# Charge and packing in a minibinder for the HigA antidote protein

This site on a bacterial addiction module antidote protein of the HigA family posed a mixed chemical problem. Aromatic and aliphatic side chains lay beside glutamates, arginines and loops with exposed backbone, so a partner had to cover greasy surface while compensating polar groups for the water they lost.

Target sequence: MRIPTHPGLVIKEELQARNMSANQLARELGVPANRISEIIRGRRRVTAETALRLATYYGNSPEFWMRLQMNHDLGRAAAEHGKEIKRGVHKAA

The starting design was a 66-residue minibinder that met the site with two helices.

Starting sequence: HMTDGERDLKLARRFLQMFKRRIAKAGGAEKKHLQNDHEDMANVYEELLAEEGLTDAEVAVLQAQQ

Predicted complex (target, then binder):
């Protein structure tokens, strides 16, 4: 099963469309530049704290950003461990 | 006076339009990746529409008011 898109890739594509750099976004969010660059590369999770900052900047909800991260995290875990979990963990009675 | 949910829908719709434009210009592996990104955002958009009780047409009106 395909792993859903990391929220960092969505942000990367948006910045490209705006002709805006990761460093500019980091300044707007008040965070270190390497946090944004790692998120854009899919190497760092969007935490709840970062989701609050993104939501404030974009004028939307932090739940939007957390939903994207949750979808990615669950898809990745299913791809990595799904068969062994289905074999070894049984539905509760 | 727009709700967070309405702003989420507008943002998701804008991302879908951006992906569609890039897909039109892309080929090969890049096109497939963009199509996957579009599909994933489309699923989020549909979930948000249901949660907010709005249609795509209603969100289009919200988007045009900017």
């Amino acid at each position: 099963m395909r792993i859903p898109t990391h929220p960092g890739l969505v942000i990367k594509e948006e910045l490209q469309a705006r002709n805006m750099s990761a460093n500019q976004l980091a300044r707007e969010l008040g965070v270190p530049a390497n946090r944004i660059s790692e998120i854009i590369r899919g190497r760092r999770r969007v935490t709840a704290e970062t989701a609050l900052r993104l939501a404030t900047y974009y004028g939307n909800s932090p739940e939007f950003w957390m939903r994207l991260q949750m979808n990615h995290d669950l898809g990745r875990a299913a791809a990595e461990h799904g068969k062994e979990i289905k074999r070894g963990v049984h539905k509760a009675a | 006076h727009m709700t967070d949910g309405e702003r989420d829908l507008k943002l998701a719709r804008r991302f879908l339009q951006m992906f569609k434009r890039r897909i039109a210009k892309a080929g090969g592996a890049e096109k497939k990746h963009l199509q996957n990104d579009h599909e994933d955002m489309a699923n989020v958009y549909e979930e948000l529409l249901a949660e907010e009780g709005l249609t795509d047409a209603e969100v289009a009106v919200l988007q045009a008011q900017q």

All structures and outcomes here were computational predictions, and none came from an experiment. Each variant was made from the current lead, the best design up to that point, and was compared with it. Swaps always refer to binder residues.

## 1. D8V

The swap D8V replaced a helix 1 aspartate that hydrogen-bonded to the target's N60 and S61, including the S61 backbone, and lay against F64. With the binder carrying valine, predicted affinity fell sharply. The complex could not be modelled with confidence, so no new contacts could be read, but valine's inability to accept those hydrogen bonds was the likely cause.

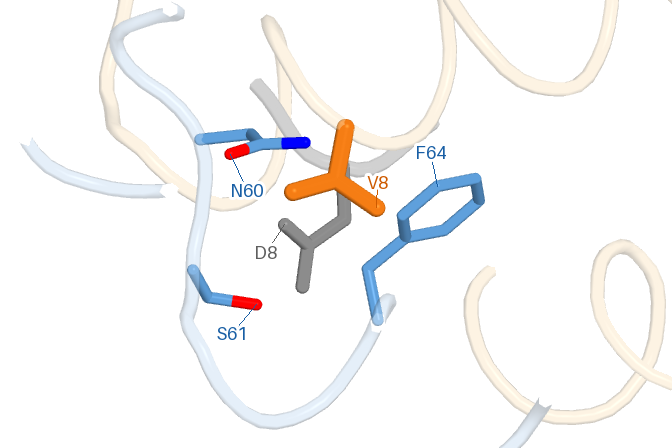
D8V, with the old side chain in gray, the new one in orange, and target residues N60, S61 and F64 in blue. Here and below, any dashes link polar atoms that lie close in one sampled model; only those that persist from model to model count as bonds in the text.

## 2. D4S+D8L

D4S+D8L changed the same aspartate together with D4, which rested on target S61 from one turn away. Swapping in the pair left a far weaker predicted binder. S4 found no stable partner, L8 only grazed target S61, and binder L11 slipped off target F64 and W65. The missing hydrogen bonds at position 8 probably mattered, although the two swaps were not separated.

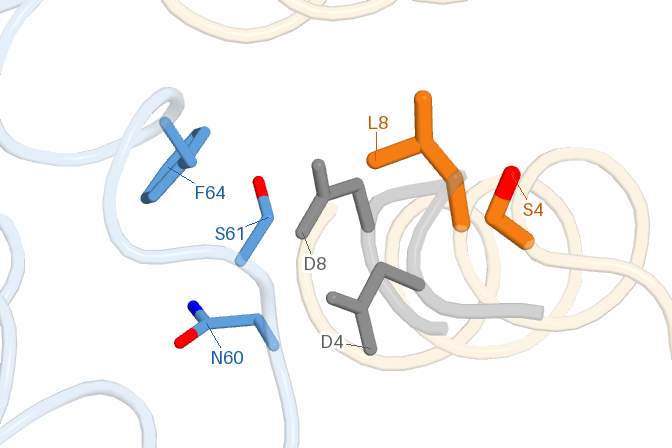
D4S+D8L beside target N60, S61 and F64.

## 3. D40Y

On helix 2, D40Y replaced an aspartate that formed a salt bridge with target R2, touched P4 and hydrogen-bonded to the side chain and backbone of T5. After the swap, the binder showed a large loss in computed affinity. The tyrosine lay against target P4, L68 and N71, but this packing apparently could not repay the lost charge pair and hydrogen bonds.

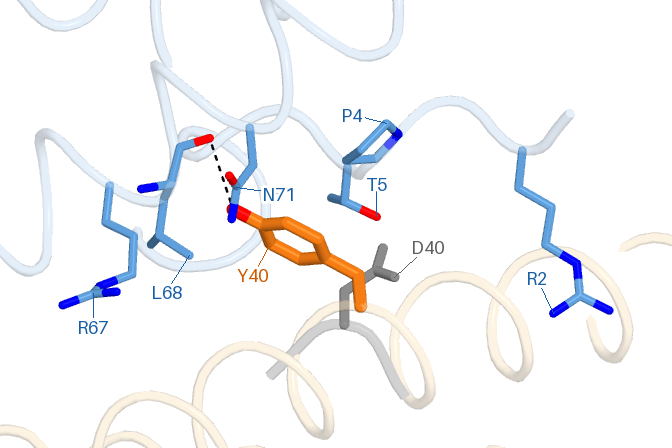
D40Y among target R2, P4, T5, L68 and N71.

## 4. D8L+R14K

D8L+R14K altered both the loop-binding aspartate and R14, which paired with target E14 close to target R18. Adding these swaps made predicted binding much weaker, and no reliable arrangement of the complex emerged. Because lysine kept the positive charge, suspicion fell on the leucine, though R14K was never tried alone.

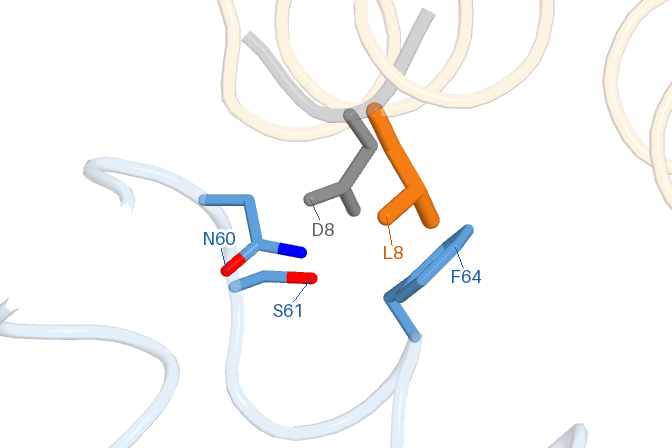
The D8L swap near target N60, S61 and F64.

## 5. D8Q

D8Q put a longer, neutral amide where the carboxylate had engaged target N60 and S61. With glutamine, the modelled hold on the target loosened greatly, and the binder's placement was again uncertain. Polarity alone seemed insufficient, which suggested that the loop needed aspartate's short reach, its charge, or both.

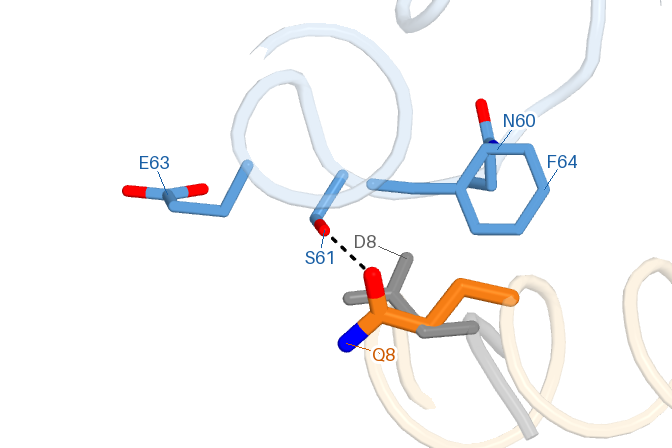
D8Q with target N60, S61, E63 and F64.

## 6. F15S

F15S removed a helix 1 ring that contacted target V10, E14, F64 and W65. Predicted affinity held roughly steady, and the starting design remained the current lead. Serine only brushed target V10 and E13, while binder L11 and R14 gained packing on target E14. That may have compensated, but the contacts did not fully explain why so large a ring was dispensable.

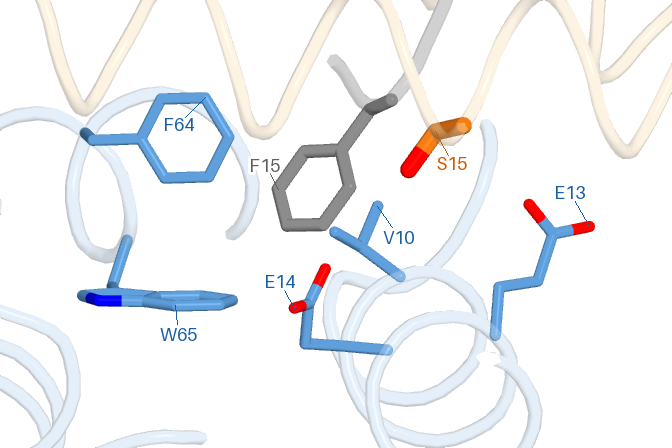
F15S facing target V10, E13, E14, F64 and W65.

## 7. L11F

L11F enlarged a helix 1 leucine that sat among target Y58, N60, F64 and W65. Swapping in phenylalanine produced a stronger predicted binder, which became the current lead. The ring kept the aromatic neighbours and reached target E14, probably filling this patch better than leucine had. Binder D8 lost its hydrogen bond to target N60 but kept those to S61, hinting that S61 was its more important partner.

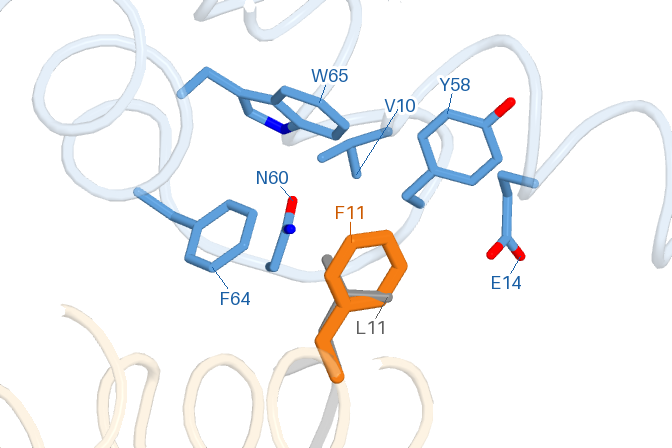
L11F among target E14, Y58, N60, F64 and W65.

## 8. R7S

R7S shortened an arginine that by now only skimmed target G59 and N60. Afterwards the binder showed approximate parity with the current lead in predicted affinity, and the swap was not kept. Serine hydrogen-bonded to the backbone of target G59, but such a bond may gain little over the one to water that it replaces.

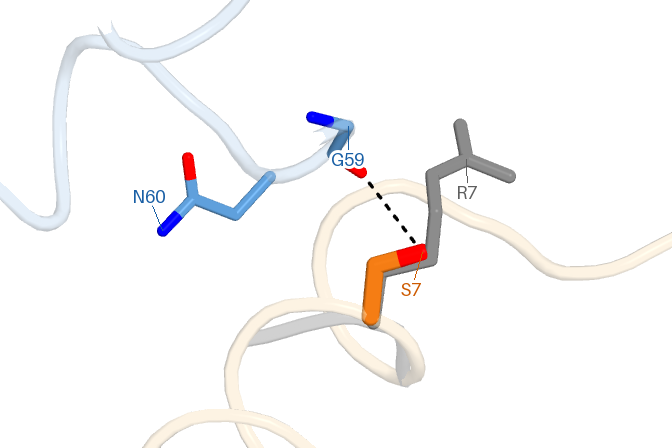
R7S next to target G59 and N60.

## 9. R14M

R14M took the charge off the arginine that bridged to target E14 near the like-charged target R18. The swap made computed binding weaker. Methionine made only glancing contact with E14, so the salt bridge had probably been worth more than any relief from repulsion.

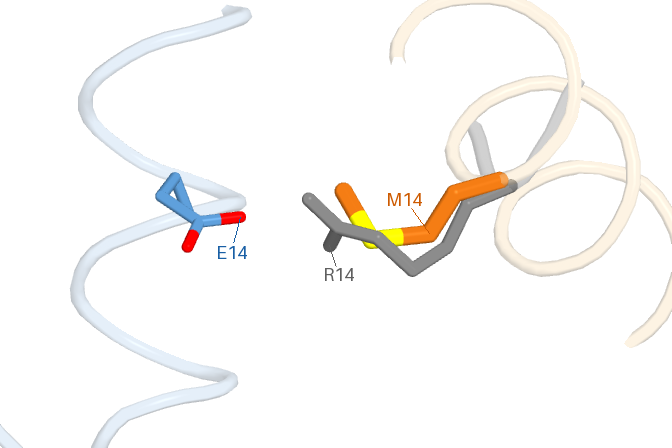
R14M opposite target E14.

## 10. D8M

D8M placed a flexible, nonpolar chain where aspartate still hydrogen-bonded to target S61 and leaned on F64. With methionine, the predicted hold loosened severely. The new side chain packed against both residues but made no hydrogen bonds. As with the earlier swaps here, the simplest reading was that nothing substituted for a short carboxylate facing the loop.

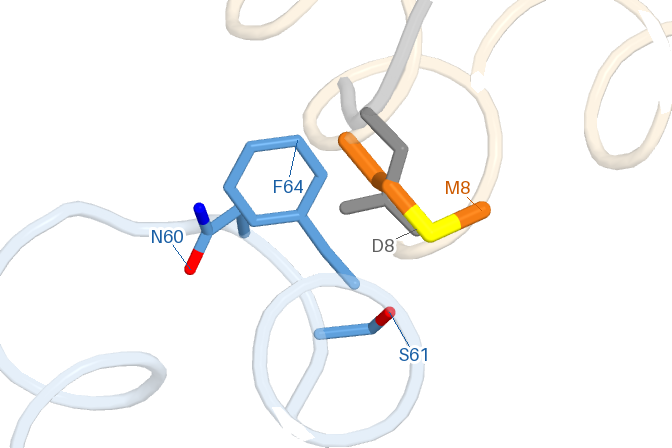
D8M beside target N60, S61 and F64.

## 11. V44Y

V44Y introduced a large ring on helix 2, where valine had rested against target R67. When the binder carried it, expected affinity fell. Tyrosine touched target F64, R67 and L68 and hydrogen-bonded to the F64 backbone, while binder M41 lost its packing on F64 and binder D8 its packing on target S61. The ring may have gained its contacts by disturbing its neighbours.

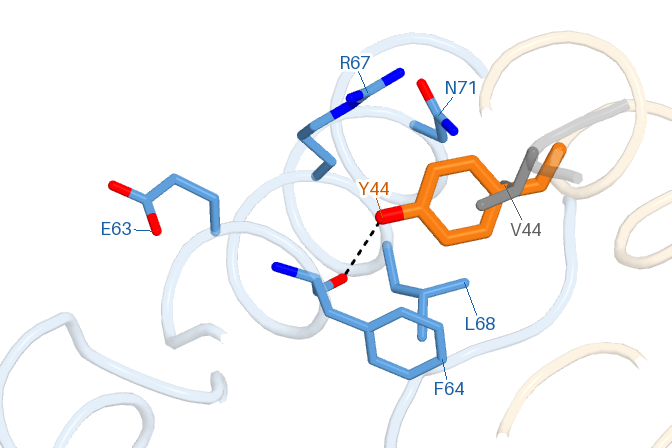
V44Y near target F64, R67 and L68.

## 12. F19L+R22K

F19L+R22K changed two residues late in helix 1: F19 lay against target L9, and R22 formed a salt bridge with target E13. The pair left the design a stronger predicted binder, and it became the current lead. L19 lightly touched E13, while K22 kept the salt bridge, packed against E13 and hydrogen-bonded to target Q16. Smaller side chains may have let the helix settle better, but neither swap could be credited alone.

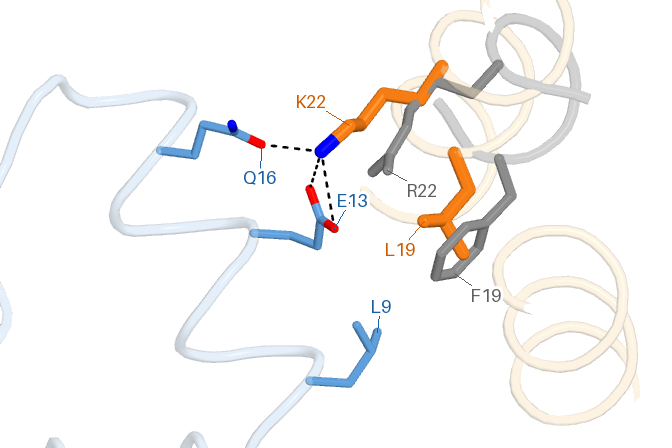
F19L+R22K with target L9, E13 and Q16.

## 13. N36E

N36E put an acid in place of a helix 2 asparagine that leaned on target R2. After this swap, computed affinity was about level with the current lead, which stayed in place. Glutamate packed on R2 without forming a salt bridge, perhaps because binder E39 and D40 already engaged that charge.

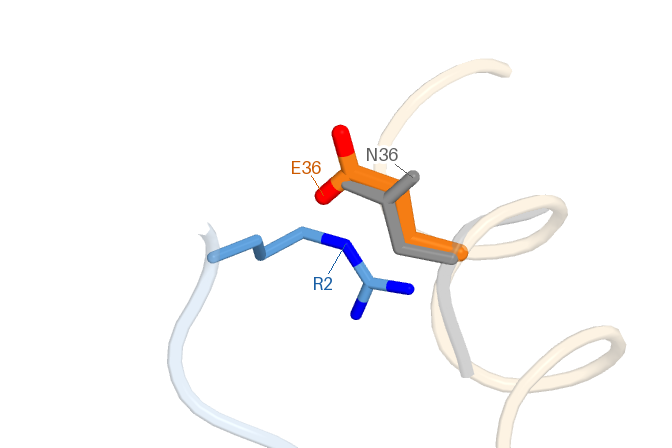
N36E alongside target R2.

## 14. A12V

A12V enlarged a helix 1 alanine that scarcely reached target F64. Adding valine made no real difference to predicted binding, and it was not carried forward. V12 packed against F64 as binder D8 lost its own contact with that ring, which looked like an even trade.

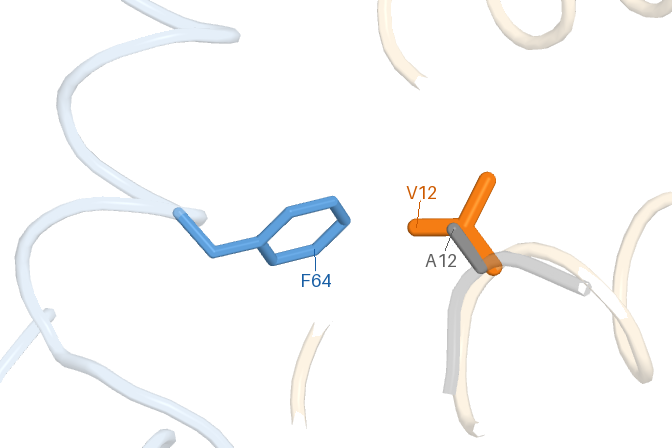
A12V beside target F64.

## 15. D37I

D37I replaced a helix 2 aspartate that hydrogen-bonded to target T5 and packed against T5 and L9. With isoleucine, the modelled hold tightened, and this variant became the current lead. I37 still lay on T5, while binder F11 regained target W65 and binder M18 reached target A17. In the starting design the aspartate had sat near target E13, so removing a negative charge from that neighbourhood plausibly outweighed the lost hydrogen bond.

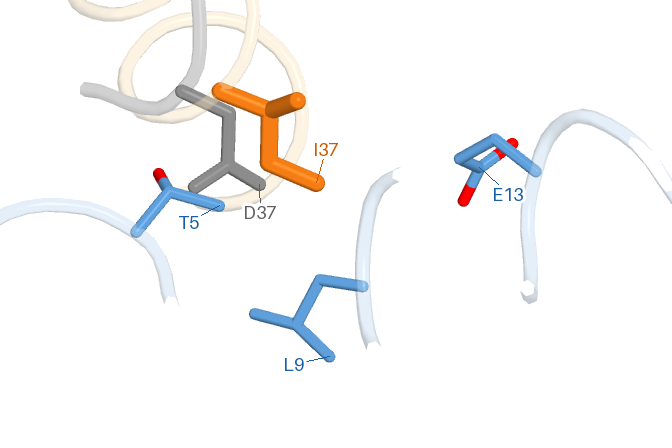
D37I near target T5, L9 and E13.

## 16. M18K

M18K added a positive charge where methionine contacted target E13 and A17. With the binder carrying lysine, predicted affinity stayed about the same, so methionine was retained. K18 formed a salt bridge with target E14, but binder R14 lost its own, and the lysine now sat near target R18. One charge pair had apparently just replaced another.

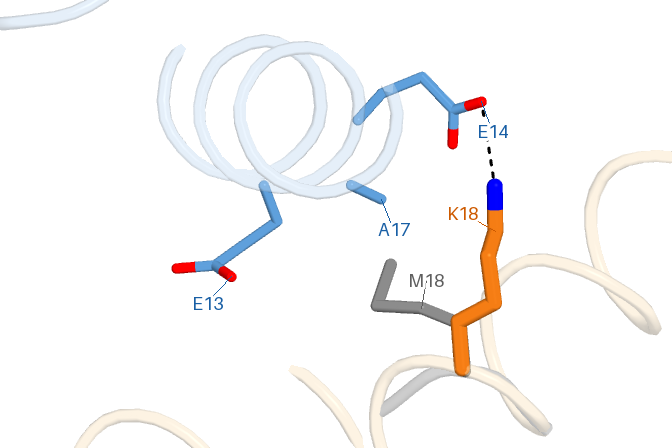
M18K facing target E13, E14 and A17.

## 17. M18R+L19R

M18R+L19R replaced two nonpolar residues that lay against target E13, with M18 also touching target A17. Swapping in the arginines left a weaker predicted binder. Binder R18 and R19 formed salt bridges with target E14 and E13 respectively, while binder R14 and F15 lost their contacts with E14. Both glutamates already had partners, so the extra charges may have crowded the helix, though the cost could not be assigned to either swap.

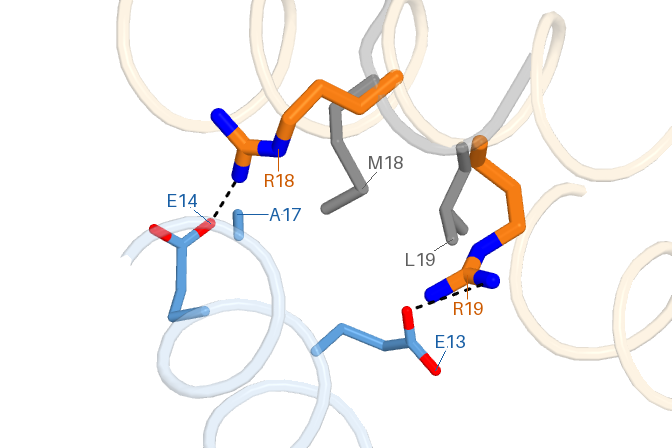
M18R+L19R opposite target E13, E14 and A17.

## 18. H33V

H33V removed a helix 2 histidine that rested on target L9. Afterwards the binder roughly matched the current lead in expected affinity, and the swap was set aside. Valine made no lasting contact with the target, while binder L34 picked up target E13. The histidine's contact seemed either minor or easily offset.

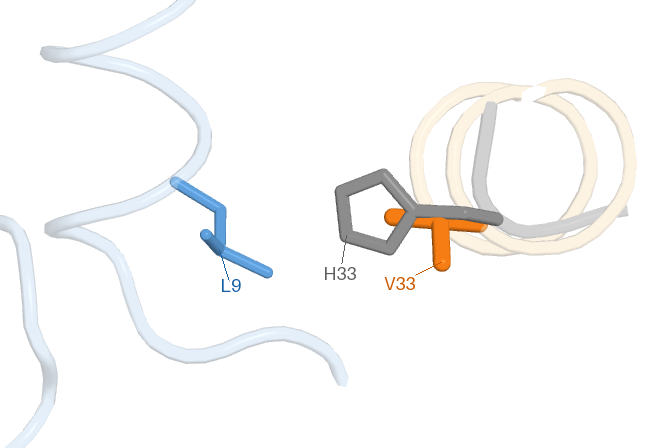
H33V near target L9.

## 19. N36H

N36H put an imidazole ring where asparagine packed against target R2. Adding it left predicted binding essentially unchanged, and the current lead stood. Histidine lay against R2 as asparagine and glutamate had, suggesting that this position had little preference among these polar side chains.

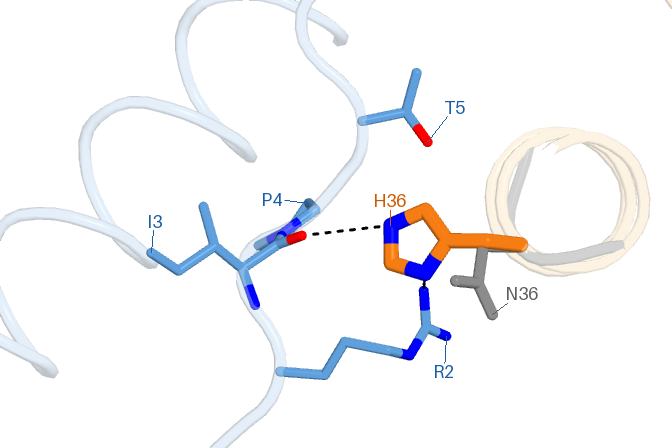
N36H with target R2, I3, P4 and T5.

## The final design and what the target wants

The best design overall came from variant 15 and carried L11F+F19L+R22K+D37I. Its predicted binding was far better than that of the starting design, and its interface was modelled with confidence.

Final sequence: HMTDGERDLKFARRFLQMLKRKIAKAGGAEKKHLQNIHEDMANVYEELLAEEGLTDAEVAVLQAQQ

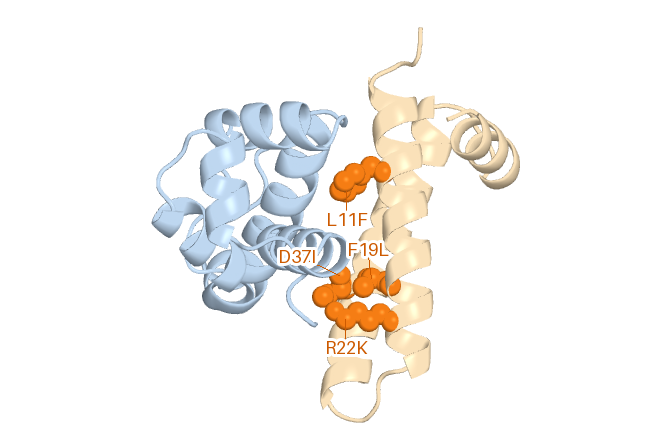
The whole final complex, with the target in pale blue, the binder in pale orange and the side chains that differ from the start as orange spheres.

Above all, the predictions favored keeping an aspartate on each binder helix: D8 against the side chain and backbone of target S61, and D40 against target R2 and T5. Every variant that replaced D8 fared far worse, even with glutamine, whereas the case for D40 rested on a single swap to tyrosine.

For packing, they favored phenylalanine at binder position 11, against target Y58, F64 and W65, and nonpolar isoleucine over aspartate at position 37. Position 44 was better served by compact valine than by tyrosine. Binder M41 and L48 also covered target F64, and binder E47 and E51 paired with target R67, but these were never varied.

Along the target's acidic helix, the predictions favored a positive partner for each glutamate: binder R14 for target E14, and binder K22, introduced together with L19, for target E13. Binder positions 7, 12, 15, 18, 33 and 36 tolerated the single swaps tried without benefiting from them. The changes to avoid were replacing the aspartates at 8 and 40, neutralizing position 14, putting a bulky ring at 44, and placing arginines at both 18 and 19.